# Reading an antibody interface on the tissue-type plasminogen activator kringle

The binder, an antibody Fv, covers a mixed surface on a kringle domain of human tissue-type plasminogen activator. Strands supply tryptophans, loops present aspartates, a lysine and exposed backbone, and a short helix adds a hydrophobic patch. All structures and binding effects here are computed estimates that await experimental testing.

Target sequence: CYFGNGSAYRGTHSLTESGASCLPWNSMILIGKVYTAQNPSAQALGLGKHNYCRNPDGDAKPWCHVLKNRRLTWEYCDVPSC

Starting design: VH: QVQLQESGPGLVKPSETLSLTCTVSGFSVSYGLWHWVRQAPGKGLEWLGVILLGGVTHYNTPFTSRLTISVDTSKNQFSLKLSSVTAADTAVYYCARIRFHGSSHWGQGTLVTVSS VL: EIVLTQSPDFQSVTPKEKVTITCRASQSVDEFLHWYQQKPDQSPKLLIKHASTLDSGIPSRFSGSGSGTDFTLTINSLEAEDAATYYCQQGETWPLTFGQGTKLEIK

The two are predicted to dock like this:
């Protein structure tokens, strides 16, 4: 589970509310994007070589990048609030 | 509710440093992604830069040599300094919290005029 | 840098009409394109996030569509209070950029 908005969440959940698998934050598909493992603040944001749900931008809850119908998008994760 | 308020001098002389402060209420400045955006009179919005968690900054390319964004956690504020200003830097300056796909929060804006 | 080009720059419109504004990106931004409304002497207000999702509290007459490079903001049945300047903004590639704006006025 996550506390507050999940900005501090560091668990290992990697599925979205629709059941989609999160892309790794170091995925080549994400090159050039703002929230990636290549971000200089990646460690502080909980981003790295993993596909775990994170909240690097202070959103409502943890999320991740996903591929849907061959398009890069995002979804909130299926992580319950504590 | 998160609230942002810009403050600073409304008039700055050419070649001097423009200095603005954004006071954050209802949310800790330590937690945020804090942006500065400006709008010249009659013109569109121009993103200046951001300071991220951990103090890392990203600046828009034209401003990399002149712009500094910093955080003061003791006052719950973040600030902008833009050196060597010219008349082209006359604009309304906004501070903002811009989230990936959540709501954004903007200050009311403050006009800064660069004039002799 | 990703350049966002809006069309039209200006439009004078009659209430109750359907209004369409476009935004074209110089390279793909996938679905990471947002729309803002700015009324005179006010701060920008988020309308639509991620191409097509209305922000909380935004009237259903606003809608967005598109992906990749071509995006559209639509106002069905324009109201007088919708007179404003509208900006598209991409938020997922540094530097963040805005379109040049589209000003709507009421006839």
């Amino acid at each position: 589970c996550y506390f507050g908005n999940g900005s501090a969440y560091r668990g290992t959940h990697s599925l979205t509310e629709s059941g989609a698998s999160c892309l790794p934050w170091n995925s080549m598909i994400l090159i050039g994007k703002v929230y990636t493992a290549q971000n200089p603040s990646a460690q502080a944001l909980g981003l790295g070589k993993h596909n775990y749900c994170r909240n690097p931008d202070g959103d409502a809850k943890p999320w991740c990048h996903v591929l849907k119908n061959r398009r890069l998008t995002w979804e909130y994760c299926d992580v319950p609030s504590c | 509710q998160v609230q942002l308020q810009e403050s600073g001098p409304g008039l700055v002389k050419p070649s001097e440093t423009l200095s603005l402060t954004c006071t954050v209420s209802g949310f800790s400045v330590s937690y945020g992604l804090w942006h500065w955006v400006r709008q010249a009179p009659g013109k569109g919005l121009e993103w200046l830069g951001v300071i991220l968690l951990g103090g890392v900054t990203h600046y828009n390319t034209p401003f990399t040599s002149r712009l500094t964004i910093s955080v003061d956690t003791s006052k719950n504020q973040f600030s902008l300094k833009l050196s060597s200003v010219t008349a082209a830097d006359t604009a309304v300056y906004y501070c903002a919290r811009i989230r990936f796909h959540g709501s954004s929060h903007w200050g009311q804006g403050t006009l800064v005029t660069v004039s002799s | 840098e990703i350049v966002l080009t809006q069309s039209p720059d200006f439009q004078s419109v009659t209430p109750k009409e359907k209004v369409t504004i476009t935004c074209r990106a110089s390279q793909s931004v996938d679905e990471f394109l947002h729309w803002y409304q700015q009324k005179p002497d006010q701060s920008p207000k988020l309308l639509i996030k991620h191409a097509s999702t209305l922000d909380s509290g935004i009237p259903s007459r606003f809608s967005g569509s598109g992906s990749g490079t071509d995006f559209t903001l639509t106002i069905n049945s324009l109201e007088a209070e919708d007179a404003a300047t509208y900006y598209c903004q991409q938020g997922e590639t540094w530097p963040l950029t805005f379109g040049q704006g589209t000003k709507l006025e009421i006839k």

Numbering runs sequentially along each chain, without an antibody scheme. Binder residues carry VH or VL, and unprefixed residues belong to the target. Each mutant is built from and compared with the incumbent, the best design so far.

## VH L52H and VH H101Y

Problem: Quick sanity check on VH L52H with VH H101Y: gain, loss, or wash?

Solution: A predicted loss. In the incumbent, VH H101 in CDR-H3 hydrogen-bonds to D59 and Y76 and rests against W63 and W74, while VH L52 grazes N39 and S41. The mutant cannot be placed reliably, so its contacts offer no explanation.

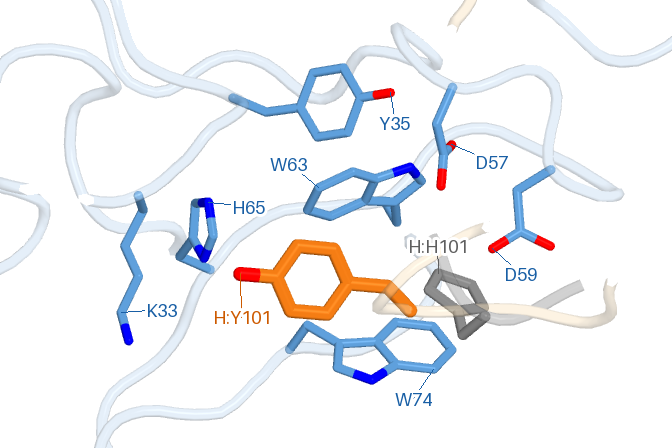
VH H101Y near Y35, D59, W63 and W74, with the old side chain gray, the new one orange and target residues blue. In every panel, a dashed line is a polar contact in that particular model; some don't hold up in repeat predictions, and the text doesn't count them.

## VH V56Q and VL W94V

Problem: I'm considering ordering VH V56Q with VL W94V. Does it bind better or worse than the incumbent?

Solution: Worse; predicted binding drops. VH V56 in CDR-H2 lies against P40 and S41, and VL W94 in CDR-L3 covers V34. Shrinking the tryptophan may sacrifice hydrophobic contact, but no dependable pose confirms this.

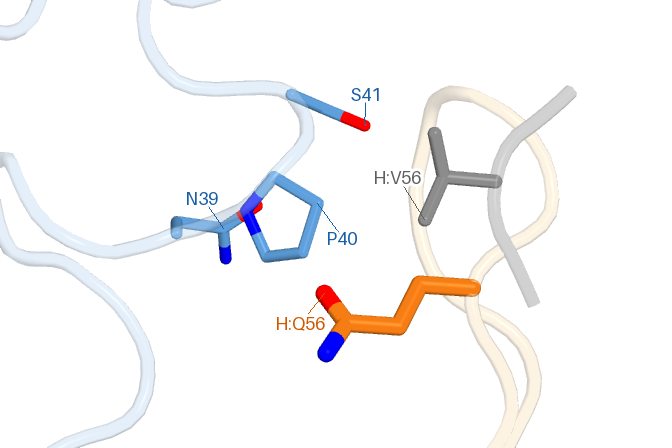
VH V56Q beside target N39, P40 and S41.

## VH V56P and VL F32Y

Problem: What do VH V56P and VL F32Y do to binding?

Solution: They are predicted to impair it. VL F32 in CDR-L1 sits against L72, T73 and W74. An added hydroxyl might fit poorly there, or proline might distort the loop facing P40 and S41. The mutant's placement is too uncertain to say.

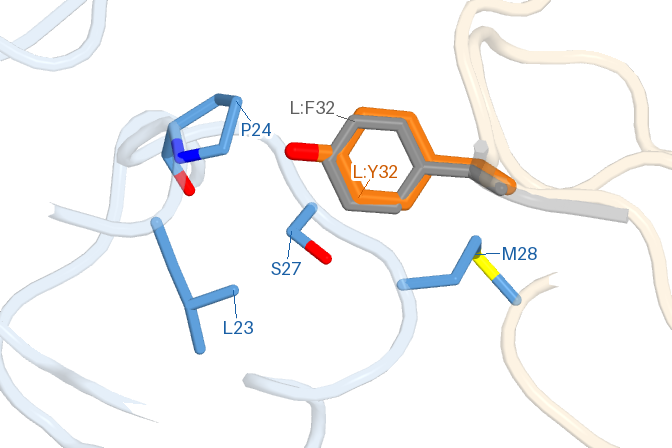
VL F32Y with target L23, P24, S27 and M28, the old binder overlaid on the new pose.

## VH Y31G and VL E92N

Problem: Is VH Y31G with VL E92N a gain, a loss, or a wash?

Solution: A computed gain, and both substitutions carry forward. VH G31 in CDR-H1 replaces tyrosine packing on S7 with a backbone hydrogen bond. VL N92 in CDR-L3 keeps the backbone pairing with V34 and hydrogen-bonds to K33, which glutamate only leaned against. Elsewhere, VH F100 gains V34 and H65, although CDR-H2 loses some packing. Neither substitution can be credited alone.

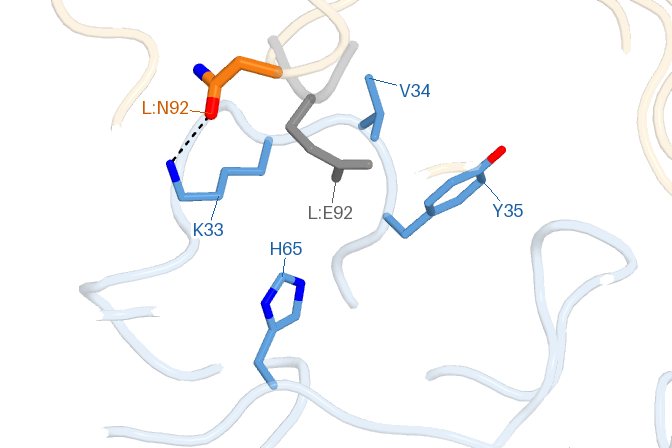
VL E92N among target K33, V34, Y35 and H65.

## VH L33Y

Problem: Would VH L33Y bind better or worse than the incumbent?

Solution: Neither; the prediction is about the same, so leucine stays. This CDR-H1 tyrosine hydrogen-bonds to the backbone of N55 and P56 and reaches G58, but gives up Y35, while VH L53 loses L45. The gains and losses plausibly cancel.

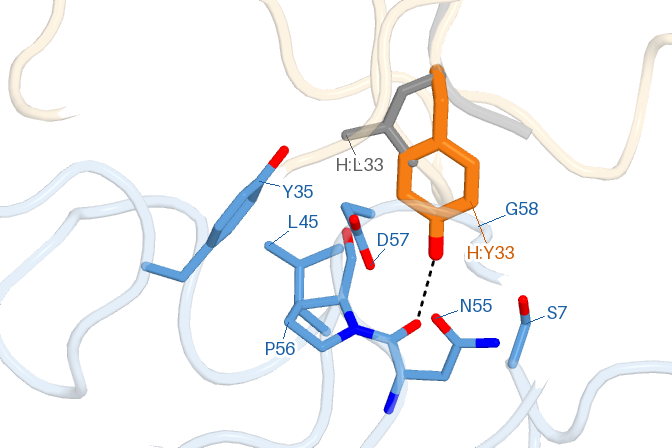
VH L33Y with target Y35, N55, P56, D57 and G58.

## VH L53H and VL N92V

Problem: How do VH L53H and VL N92V affect binding?

Solution: They severely impair modelled binding. Histidine puts a polar ring where VH L53 in CDR-H2 meets hydrophobic L45, and valine cannot make the side-chain hydrogen bond from VL N92 to K33. Either mismatch could matter, though no trustworthy pose emerges.

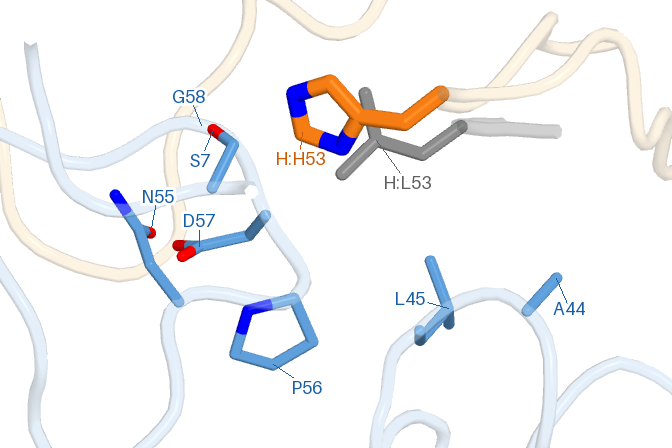
VH L53H near target S7, A44, L45 and P56.

## VH L53V and VH R99Y

Problem: Quick check on VH L53V with VH R99Y: gain, loss, or wash?

Solution: A predicted gain, making this the incumbent. VH Y99 in CDR-H3 gives up arginine's salt bridge with D59 and lies against G58 and D59. The shorter VH V53 only brushes L45, and VH F100 loses packing on D57. A flat ring may suit this glycine-containing loop well enough to outweigh those losses, but its effect is not isolated.

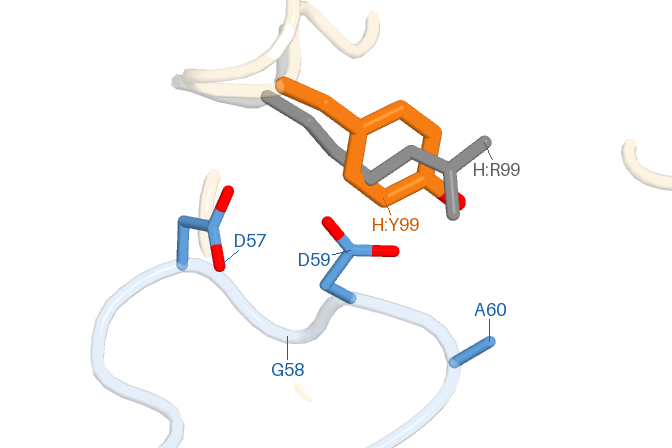
VH R99Y beside target D57, G58, D59 and A60.

## VH V56D and VH Y99N

Problem: If I order VH V56D with VH Y99N, should I expect better or worse binding?

Solution: Far worse; expected binding falls sharply. VH D56 gains a hydrogen bond to the backbone of S41, but VH N99 leaves G58 and D59 for D57, and VL F32 loses K33 and T73. Removing the ring or partly burying a charge may cost more than the new bond returns.

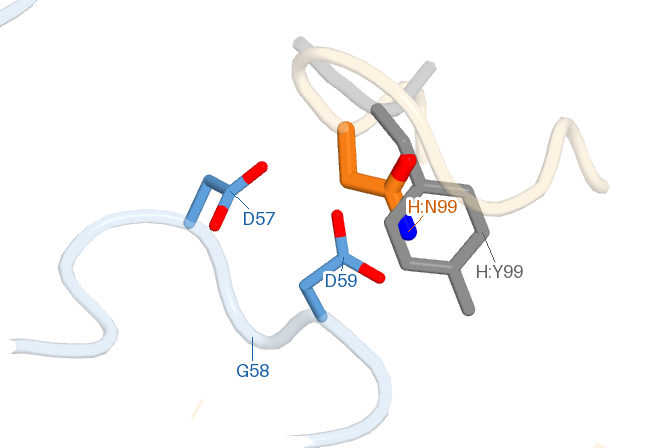
VH Y99N beside target D57, G58 and D59.

## VH V53L and VL T93S

Problem: What do VH V53L and VL T93S do to binding?

Solution: They enhance predicted binding, and both are kept. The restored VH L53 lightly touches S7, R10, A44 and L45, where valine reached only L45. VL S93 in CDR-L3 retains threonine's hydrogen bond to the backbone of G32. Leucine's reach may help, though such faint contacts explain little.

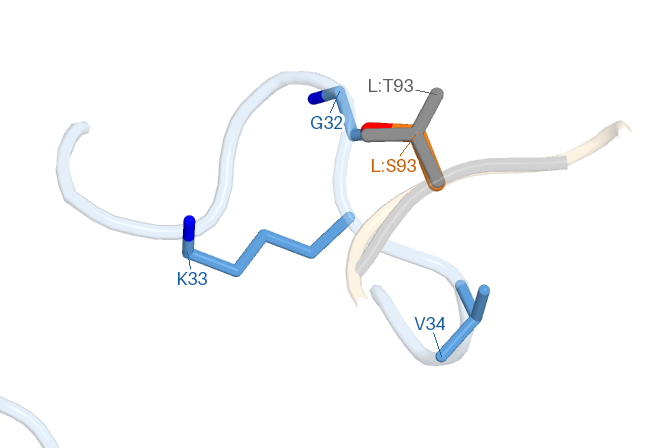
VL T93S next to target G32, K33 and V34.

## VH H101S

Problem: VH H101S on its own: gain, loss, or wash?

Solution: A computed gain, and serine joins the incumbent. Like histidine, it hydrogen-bonds to D59 and touches W74. Elsewhere, VL E31 gains a hydrogen bond to T73 and VL N92 settles against K33. The smaller residue may do the same local job while letting VL sit closer.

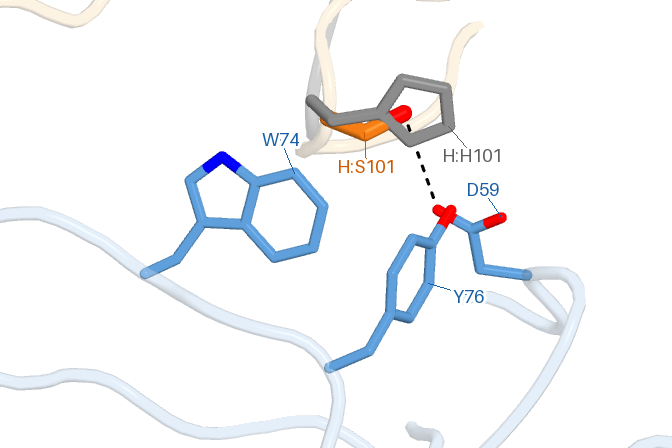
VH H101S with target D59, W74 and Y76.

## VL S93T

Problem: Does VL S93T bind better or worse than the incumbent?

Solution: Neither; modelled binding is about the same, and serine stays. Both residues bond to the backbone of G32, although VL N92 loses its packing on K33. This near tie suggests that VH V53L drove the earlier gain it shared with VL T93S.

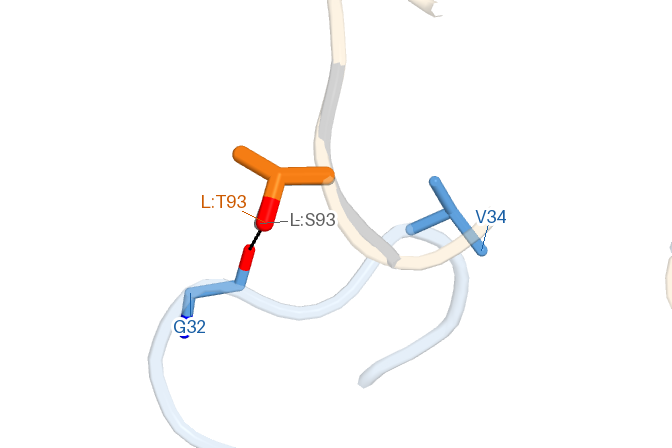
VL S93T next to target G32 and V34.

## VH Y99T and VL N92A

Problem: What effect do VH Y99T and VL N92A have on binding?

Solution: They are expected to impair it. VH T99 trades ring packing on G58 and D59 for a hydrogen bond to D59. VL A92 keeps the backbone pairing with V34 but loses K33. New backbone bonds from VH F100 and VH S101 to D59 apparently fail to compensate.

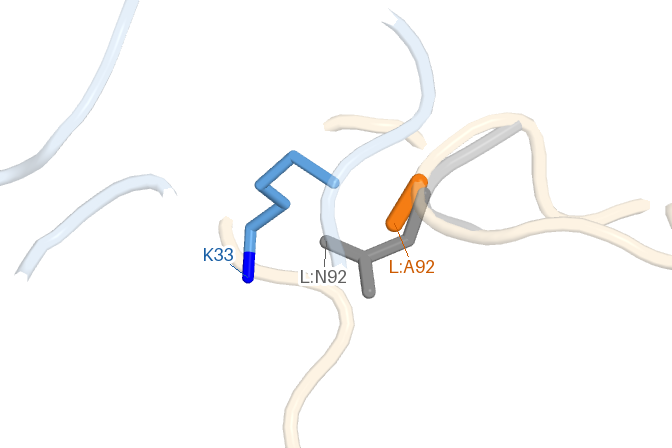
VL N92A beside target K33.

## VH R97H and VL S93K

Problem: Sanity check on VH R97H with VL S93K: gain, loss, or wash?

Solution: A large predicted loss. VH H97 in CDR-H3 keeps the bond to the backbone of D57 and adds contact with G58. VL K93 touches G32 without serine's hydrogen bond, and both VL F32 and VL N92 lose packing on K33. Repulsion between the new lysine and K33 is plausible, but the histidine may also contribute.

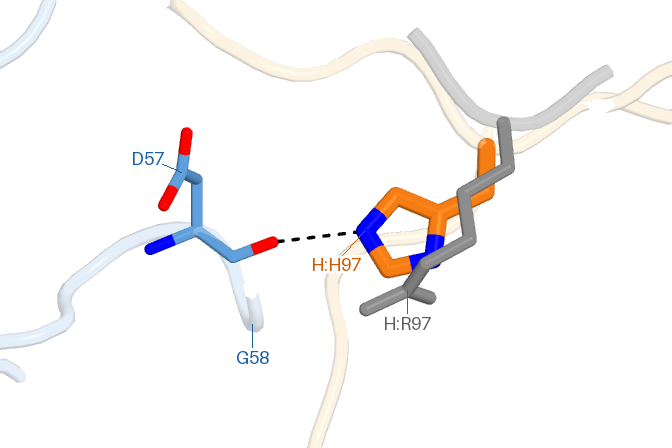
VH R97H beside target D57 and G58.

## VH L53F and VH F100V

Problem: I'm weighing an order for VH L53F with VH F100V. Is binding better or worse?

Solution: Much worse, by prediction. VH F100 in CDR-H3 nestles among V34, Y35, W63, H65 and W74. Valine keeps the backbone bond to D57 but packs against only the tryptophans, probably underfilling this aromatic pocket. VH F53 retains L45 and adds S7, while the bonds from VH S101 to D59 and VL E31 to T73 disappear.

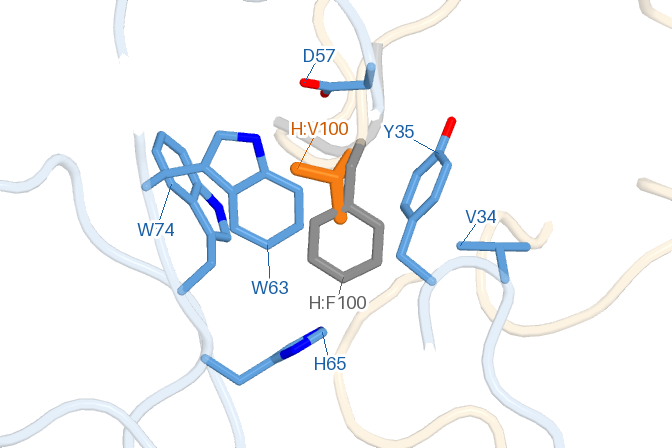
VH F100V among target V34, Y35, D57, W63, H65 and W74.

## VH F100Q and VL N92W

Problem: What happens to binding with VH F100Q and VL N92W?

Solution: Computed binding is greatly impaired. Glutamine offers the aromatic pocket a polar amide, and tryptophan adds bulk where VL N92 meets K33 and V34. Both look like poor fits, but without a credible pose this remains inference.

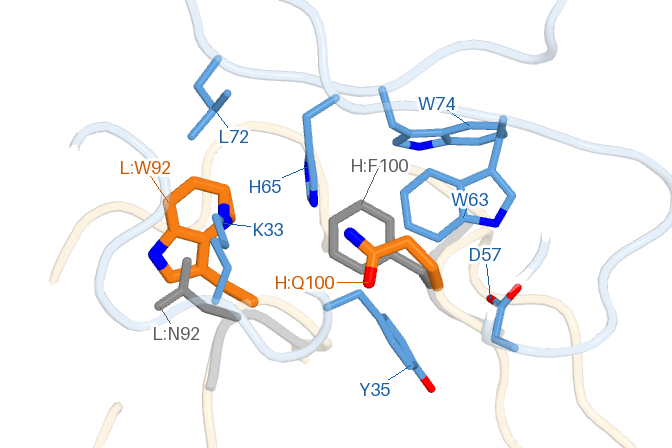
VH F100Q and VL N92W with target K33, Y35, W63, H65 and W74.

## VL H50E and VL N92W

Problem: Is VL H50E with VL N92W a gain, a loss, or a wash?

Solution: A heavy predicted loss. VL H50 in CDR-L2 both hydrogen-bonds to W74 and lies against it, a role glutamate may fill poorly. The complex is again unresolved. VL N92W recurs, which makes it suspect, but it is never tested alone.

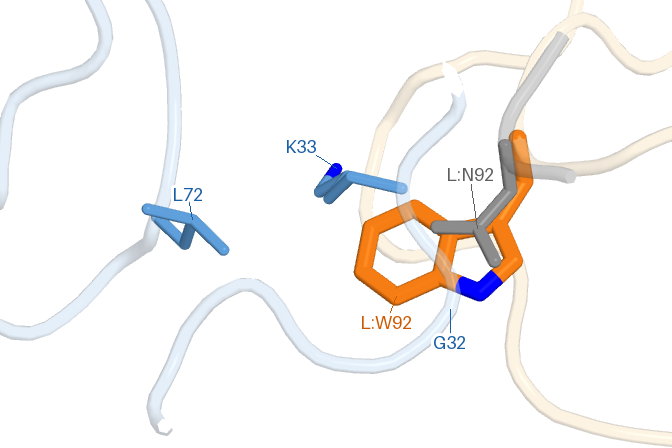
VL N92W near target G32, K33 and L72.

## VH S101H and VL V29I

Problem: Would VH S101H with VL V29I bind better or worse?

Solution: Neither; predicted binding is about level, and the incumbent stays. VH H101 keeps D59 and W74, but VL E31 loses its bond to T73 and VL N92 its packing on K33. Neither residue at VL 29 in CDR-L1 steadily touches the target. Given serine's earlier advantage, isoleucine may compensate indirectly, though the contacts do not show how.

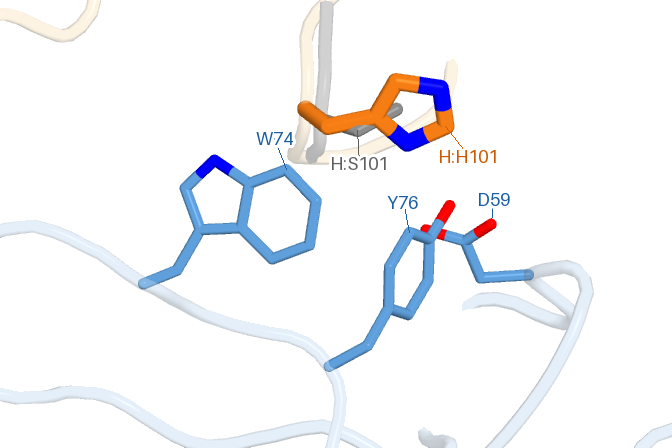
VH S101H with target D59, W74 and Y76.

## VH L53N and VH F100L

Problem: How do VH L53N and VH F100L change binding?

Solution: They strongly impair it in the model. VH L100 holds Y35, W63 and W74 but loses V34 and H65. VH N53 still touches L45 and bonds to the backbone of A44, while VH S101 and VL E31 lose their hydrogen bonds. Hydrophobicity without a ring may be insufficient for the pocket, although the asparagine could share the blame.

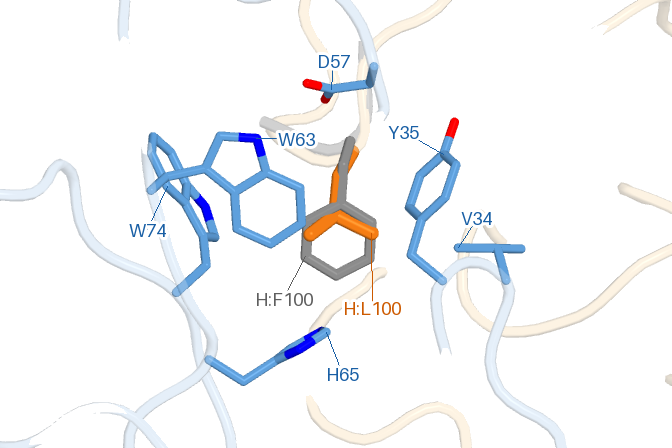
VH F100L among target V34, Y35, D57, W63, H65 and W74.

## What this target wants

The best design overall carries VH Y31G, VH R99Y, VH H101S, VL E92N and VL T93S. It is predicted to bind far better than the start, with a confidently modelled interface.

Final design: VH: QVQLQESGPGLVKPSETLSLTCTVSGFSVSGGLWHWVRQAPGKGLEWLGVILLGGVTHYNTPFTSRLTISVDTSKNQFSLKLSSVTAADTAVYYCARIYFSGSSHWGQGTLVTVSS VL: EIVLTQSPDFQSVTPKEKVTITCRASQSVDEFLHWYQQKPDQSPKLLIKHASTLDSGIPSRFSGSGSGTDFTLTINSLEAEDAATYYCQQGNSWPLTFGQGTKLEIK

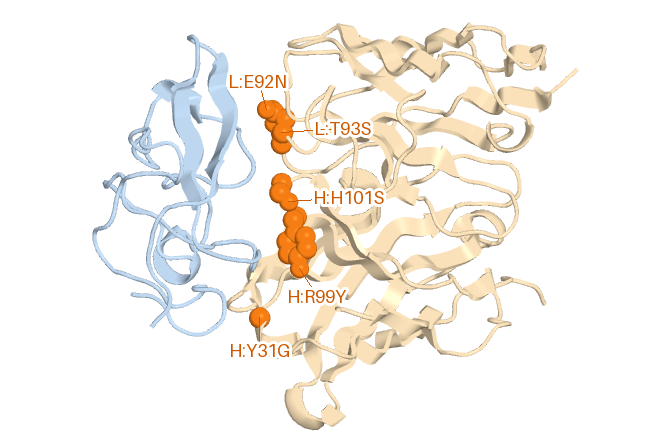
The whole final complex, with the target pale blue, the binder pale orange and side chains that differ from the start as orange spheres.

The predictions favor a CDR-H3 built around phenylalanine at VH 100, filling the pocket of V34, Y35, W63, H65 and W74. Around it, they favor tyrosine at VH 99 against G58 and D59, a small hydrogen-bonding serine at VH 101, and arginine at VH 97 reaching the backbone of D57. At the margins, the preferred design has leucine at VH 53 against L45 and glycine at VH 31.

In VL, they favor asparagine at 92 for K33 and V34, and a small hydroxyl residue at 93 for the backbone of G32. VL D30 pairs with K33, VL E31 bonds to T73, and the rings of VL F32, VL H50 and VL W94 cover L72, W74 and V34 respectively.

The predictions argue against non-aromatic residues at VH 100, small polar ones at VH 99, nonpolar or bulky ones at VL 92, and lysine at VL 93. Every mutant replacing VH V56 also fares worse. These warnings all come from paired substitutions, so individual blame is uncertain. Across the series, extra hydrogen bonds often bring no predicted benefit when packing is lost alongside them.